The patch of protein GrpE that this nanobody covers is built mostly from strands and loops, with valine, isoleucine, leucine and methionine side chains lying among a few polar ones. Every structure and effect described here is a model's prediction, untested at the bench.

The GrpE sequence: MTEQTTEQTTMEEIMAETTTEQVEALHSQIQALENEVKEAKETAARANAESYNAQRRMEQETDKAKKFALQKFAKELLEVVDNLERAIKDAEETGADDASLEGIRLTHKVLLSVLEKNGVVAVGNVGDTFNPEIHEAVGIFPEAEKDIIGQVLQKGYILNERTLRPAMVMVGA

The starting nanobody: QVQLVESGGGLVQAGGSLRLSCAASGFTSNKYFIYWYRQAPGKEREWVAAIFILFGITEYADSVKGRFTISRDNAKNTVYLQMNSLKPEDTAVYYCYVWKRGEYWGQGTQVTVSA

Residues are numbered sequentially along each chain, not by an antibody scheme. At the start, the binder lays F33 from CDR1 and F52, L54 and F55 from CDR2 over the target's V138, L153, M168 and M170, while its K31, Y35 and E59 supply polar contacts. Each step changes the baseline, meaning the best design so far, and is judged against it.

Q: In CDR2, the binder's F55 rests against the target's Q154 and M168. Quick sanity check on F55L: gain, loss, or wash?

A: A predicted loss, with no reliable placement of the binder on GrpE. Leucine is still hydrophobic, so the position may need the reach or flat face of a ring.

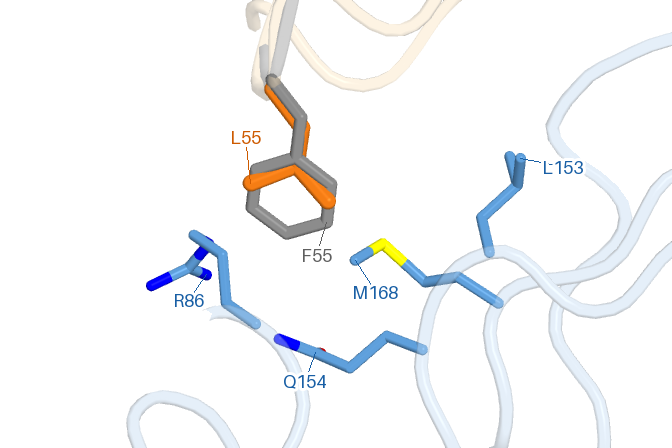
F55L is shown with the old side chain in gray, the new one in orange, and the target's R86, L153, Q154 and M168 in blue. In every panel, a dashed line is a polar contact in that particular model; some don't hold up in repeat predictions, and the text doesn't count them.

Q: Next door, the binder's L54 leans on the target's M168. What's L54W likely to do to binding?

A: Diminish it, the model predicts. The binder's position becomes uncertain, perhaps because tryptophan is too bulky for the space that leucine fills.

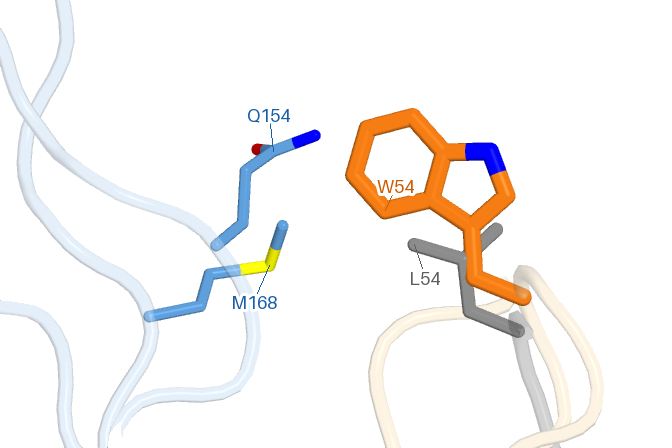
L54W appears beside the target's Q154 and M168.

Q: The binder's F55 covers the target's Q154 and M168, while I57, also in CDR2, only grazes the target's L153. Will GrpE be bound less tightly after F55V+I57M?

A: Yes, less tightly, by prediction, and no convincing complex emerges. Losing the ring at 55 is a plausible cause, given F55L, though the methionine could contribute.

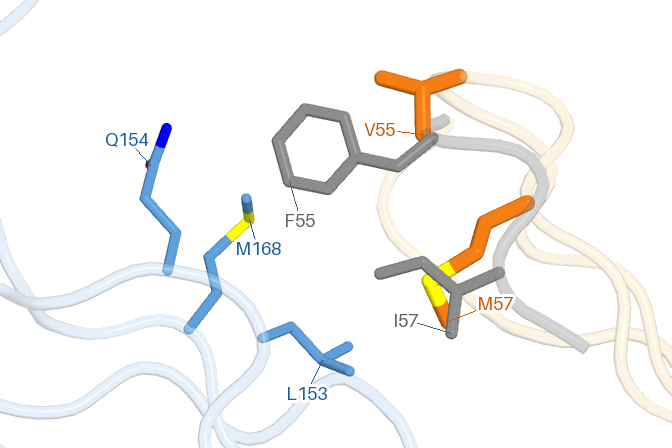
F55V+I57M is drawn with the target's L153, Q154 and M168.

Q: The binder's L54 and F55 both touch the target's M168, and F55 also meets its Q154. Is L54I+F55V deleterious to binding?

A: Yes, it is predicted to be deleterious, and there is no dependable pose to inspect. Both new side chains branch close to the backbone and may cover the methionine poorly, but the missing ring alone could be enough.

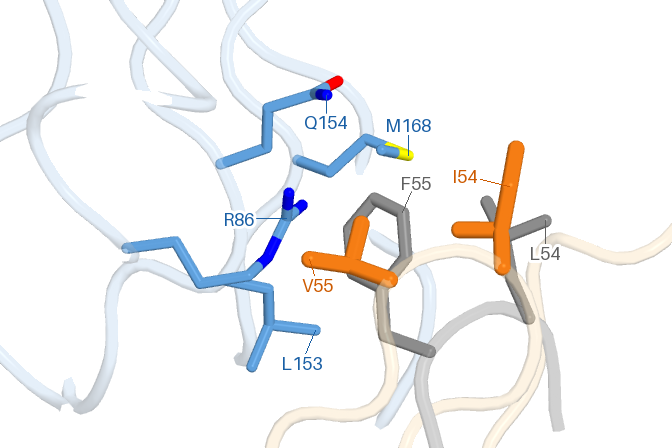
L54I+F55V is shown near the target's R86, L153, Q154 and M168.

Q: In CDR1, the binder's F33 sits on the target's V138, G139, L153 and M170, and the binder's I57 brushes that same L153. Would you call F33Y+I57V favourable or unfavourable for binding?

A: Unfavourable in the model, which no longer settles on a pose. Tyrosine may push a hydroxyl into hydrophobic surroundings, although its effect can't be separated from the shortening at 57.

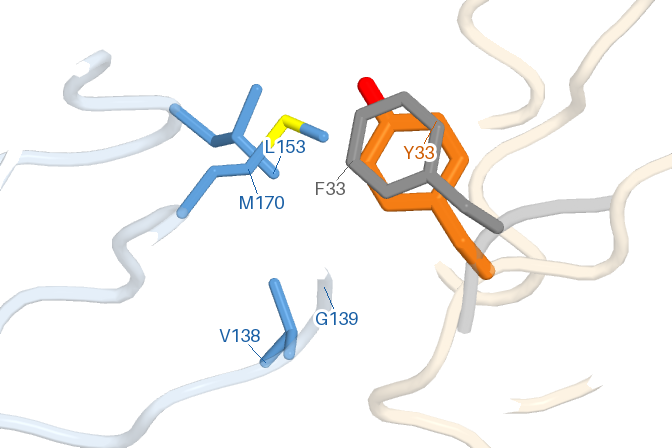
F33Y is pictured among the target's V138, G139, L153 and M170.

Q: The binder's I57 hardly reaches the target's L153, and E103 in CDR3 has no lasting contact with GrpE. Is the I57N+E103D variant going to bind worse?

A: No, it is expected to bind better, and both changes enter the baseline. N57 now packs against the target's L153, while D103 still makes no steady contact. That points to asparagine's compact, polar amide suiting this spot, though neither change is tried alone.

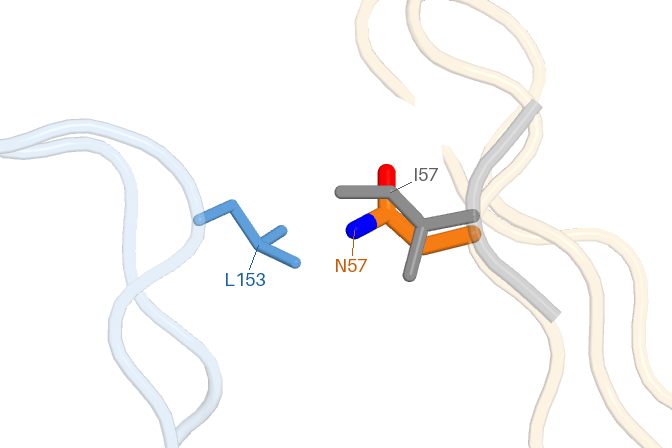
I57N is shown next to the target's L153.

Q: The binder's F33 spans the target's V138, G139, L153 and M170, and E59 in CDR2 hydrogen-bonds to the target's Q151. Quick check on F33V+E59D: gain, loss, or wash?

A: A computed loss. V33 no longer reaches the target's L153, and D59 drops the hydrogen bond. Elsewhere, the binder's Y35 picks up the target's M170, but W99 in CDR3 loses a contact with the target's V138. Both replacements may simply be too short.

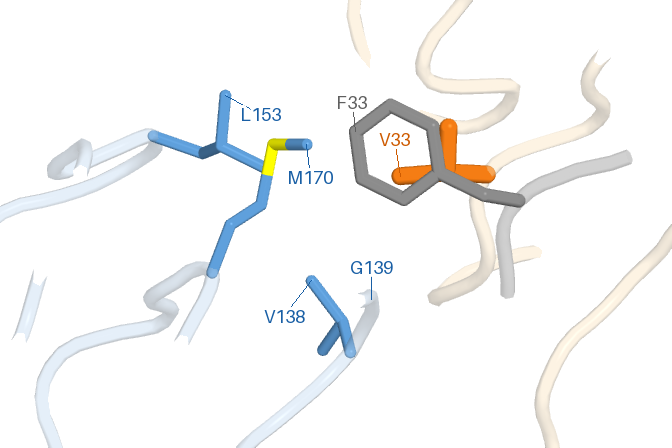
F33V appears with the target's V138, G139, L153 and M170.

Q: Start again from the binder's F33 on that hydrophobic cluster and its E59 bonded to the target's Q151. What's F33I+E59D likely to do to binding?

A: Likely diminish it, according to the prediction. I33 keeps only the target's V138 and M170, and D59 has no stable partner. The binder's N57 and W99 also come off the target's L153 and V138, respectively. This step and the previous one share E59D, so the blame need not fall on position 33.

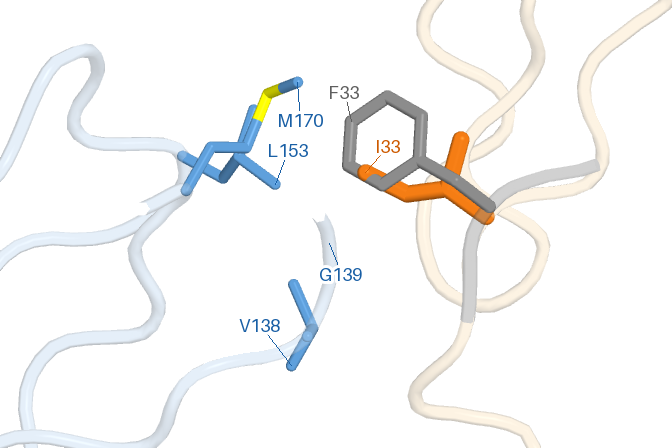
F33I is drawn against the target's V138, G139, L153 and M170.

Q: The binder's Y32 skims the target's V138, beside F33 on the hydrophobic cluster. Will GrpE be bound less tightly after Y32G+F33R?

A: Yes, far less tightly in the model, which finds no trustworthy arrangement for the pair. Burying arginine's charge among nonpolar side chains is probably costly, and glycine may loosen CDR1 as well.

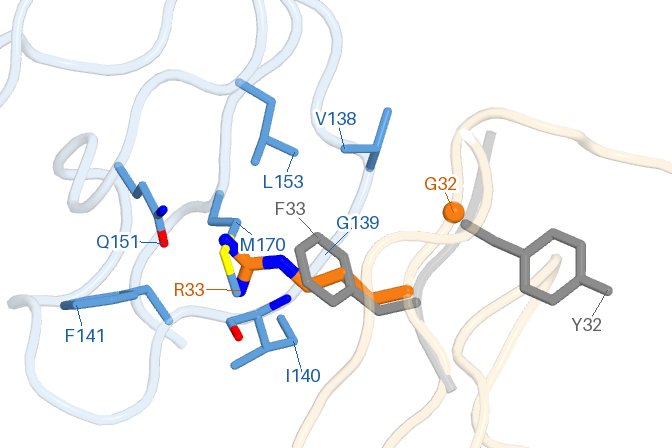
Y32G+F33R is laid onto the baseline's pose, with target residues including V138, G139, L153 and M170.

Q: The binder's E59 makes its hydrogen bond to the target's Q151. Is E59M deleterious to binding?

A: No; it is predicted to be highly advantageous, and it joins the baseline. M59 trades the hydrogen bond for packing against the target's F141 and M170. As the only change, it earns the credit. A long, flexible, nonpolar side chain probably suits these neighbours much better than a carboxylate, which pays a price for shedding water.

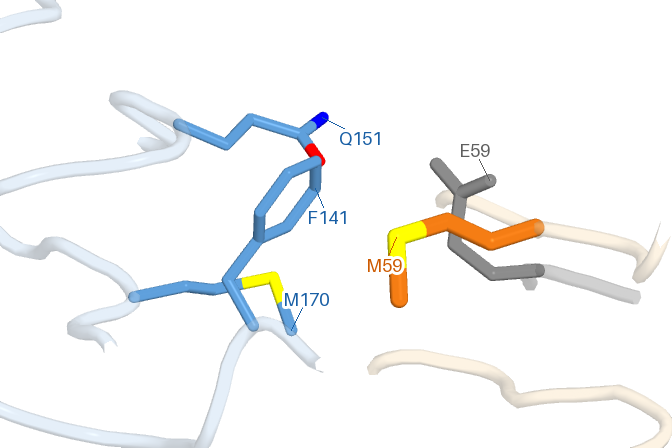
E59M is shown with the target's F141, Q151 and M170.

Q: The binder's Y35, in CDR1, hydrogen-bonds to the backbone of the target's I140, and F52 in CDR2 lies on the target's V138 and L153. Is Y35H+F52V favourable or unfavourable for binding?

A: Strongly unfavourable, as computed, with the docking left unresolved. Histidine may fall short of the backbone that tyrosine's hydroxyl reaches, and valine offers much less packing surface than phenylalanine.

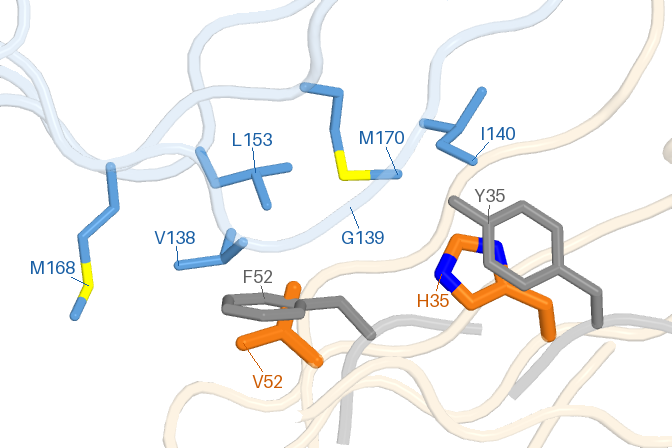
Y35H+F52V appears with target residues including V138, I140 and L153.

Q: Take the same binder pair, Y35 on the target's I140 backbone and F52 on its V138 and L153. Is the Y35S+F52Y variant going to bind worse?

A: Yes, much worse by prediction, and without a credible pose. Position 52 keeps a ring this time, which casts suspicion on serine's short reach, but the added hydroxyl at 52 could also be unwelcome.

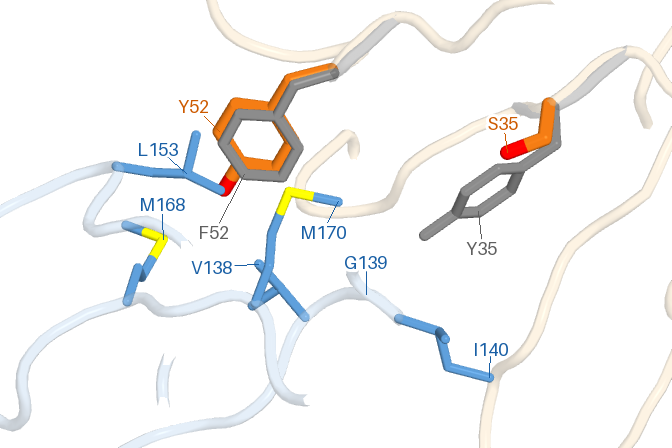
Y35S+F52Y is overlaid on the baseline's pose, near target residues including V138, I140 and L153.

Q: In CDR1, the binder's K31 forms a salt bridge with the target's E136 and touches its M168, while F33 now rests on the target's V138, L153 and M170. Quick sanity check on K31Y+F33W: gain, loss, or wash?

A: A large predicted loss, leaving no clear binding mode. Tyrosine cannot replace lysine's charge, and tryptophan may overfill the space at 33. Either could account for the drop.

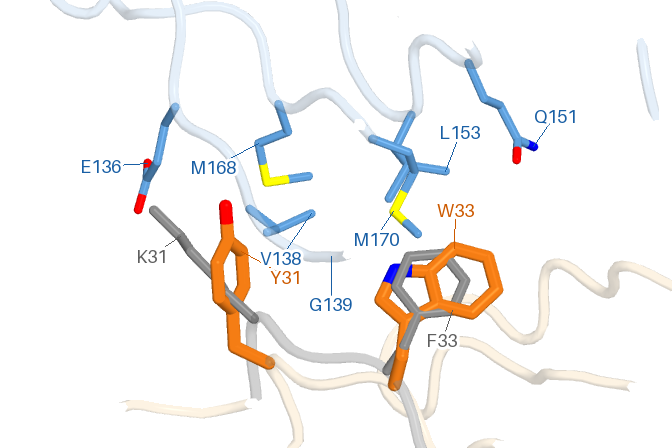
K31Y+F33W is pictured with target residues including E136, V138, L153, M168 and M170.

Q: The binder's K31 pairs with the target's E136 and lies along its M168, and the binder's N57 meets the target's L153. What's K31V+N57S likely to do to binding?

A: Diminish it sharply, says the model, which cannot place the binder with confidence. Removing the positive charge at 31 is again a suspect, and serine may be too small to keep asparagine's contact.

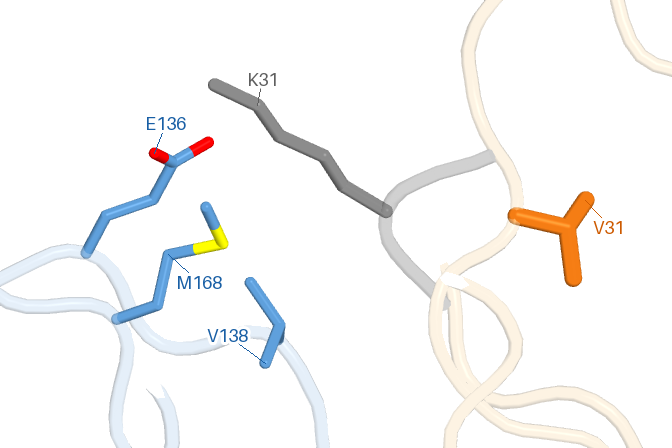
K31V is superimposed on the baseline's pose beside the target's E136, V138 and M168.

Q: In CDR2, L54 contacts the target's M168 and N57 contacts the target's L153. Will GrpE be bound less tightly after L54P+N57I?

A: Yes, predicted binding is far weaker. P54 makes no steady contact, although I57 does pack against the target's L153. Proline removes leucine's reach and may distort the loop, and restoring isoleucine may undo the earlier gain.

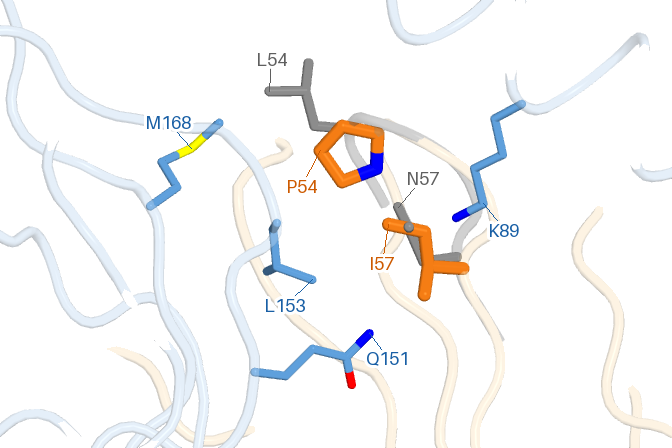
L54P+N57I is drawn with the target's K89, Q151, L153 and M168.

Q: The binder's F52 covers the target's V138 and L153, while Y97 in CDR3 makes only glancing contact with the target's I140. Is F52D+Y97S deleterious to binding?

A: Yes, severely so in the prediction, and no well-defined complex remains. Swapping a ring for a charge against hydrophobic residues is the likeliest problem, though losing Y97 may matter too.

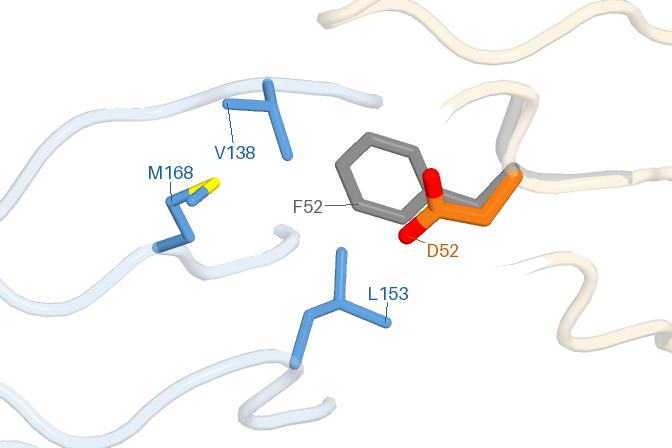
F52D is placed on the baseline's pose with the target's V138, L153 and M168.

Q: The binder's F33 touches the target's V138, L153 and M170, and T58 in CDR2 has no persistent contact. Would you rate F33L+T58K favourable or unfavourable for binding?

A: Favourable, the model predicts, and both changes are kept. L33 holds the target's V138 and M170 but not its L153, and K58 finds no steady partner. The binder's K31, Y35 and framework W47 gain contacts with the target's V138, P142 and E143, respectively, while its F55 and W99 lose the target's M168 and A137. Leucine may let the binder settle a little differently, though a contribution from K58 that the contacts don't explain is possible.

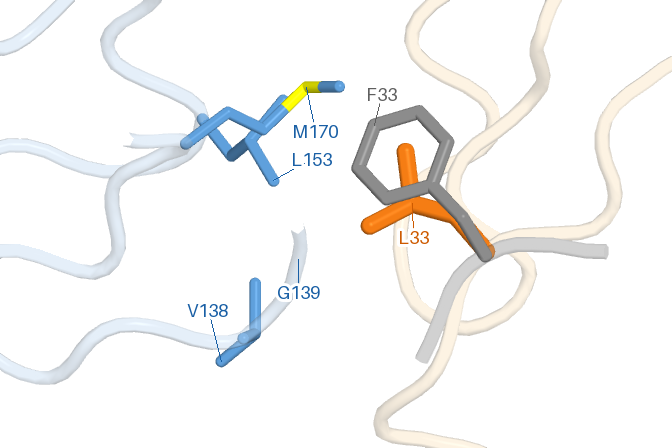
F33L is shown among the target's V138, G139, L153 and M170.

The best design overall carries F33L+I57N+T58K+E59M+E103D. It is predicted to bind far better than the starting nanobody, with a confidently modelled interface.

Its sequence: QVQLVESGGGLVQAGGSLRLSCAASGFTSNKYLIYWYRQAPGKEREWVAAIFILFGNKMYADSVKGRFTISRDNAKNTVYLQMNSLKPEDTAVYYCYVWKRGDYWGQGTQVTVSA

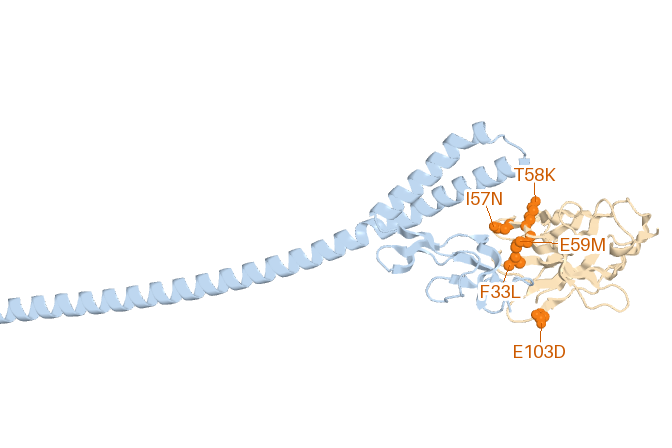
The whole final complex shows GrpE in pale blue and the binder in pale orange, with side chains that differ from the start as orange spheres.

So what does GrpE want from a binder? The predictions favour well-fitted nonpolar side chains over its hydrophobic patch. The clearest case is methionine at binder position 59, which ends up against the target's F141, Q151, L153 and M170. Leucine suits position 33, over the target's V138 and M170. In CDR2, the predictions favour keeping F52 on the target's V138, L153 and M168, L54 on its M168, and the ring of F55 against its Q154. The binder's W47 and W99 extend the cover along the target's loop from I140 to E143.

They also favour polar groups that have a definite partner: the binder's K31 with the target's E136, and its Y35 and N57, which in the final model hydrogen-bond to the backbones of the target's I140 and L153. These positions are only ever changed alongside others, so their individual worth is inferred.

The things to avoid, on this computed evidence, are a smaller aliphatic side chain at 55 and tryptophan at 54. With the caution that paired changes deserve, the same goes for proline at 54, charge at 33 or 52, larger rings at 33, aspartate at 59, and replacements that give up the polar contacts of K31 or Y35.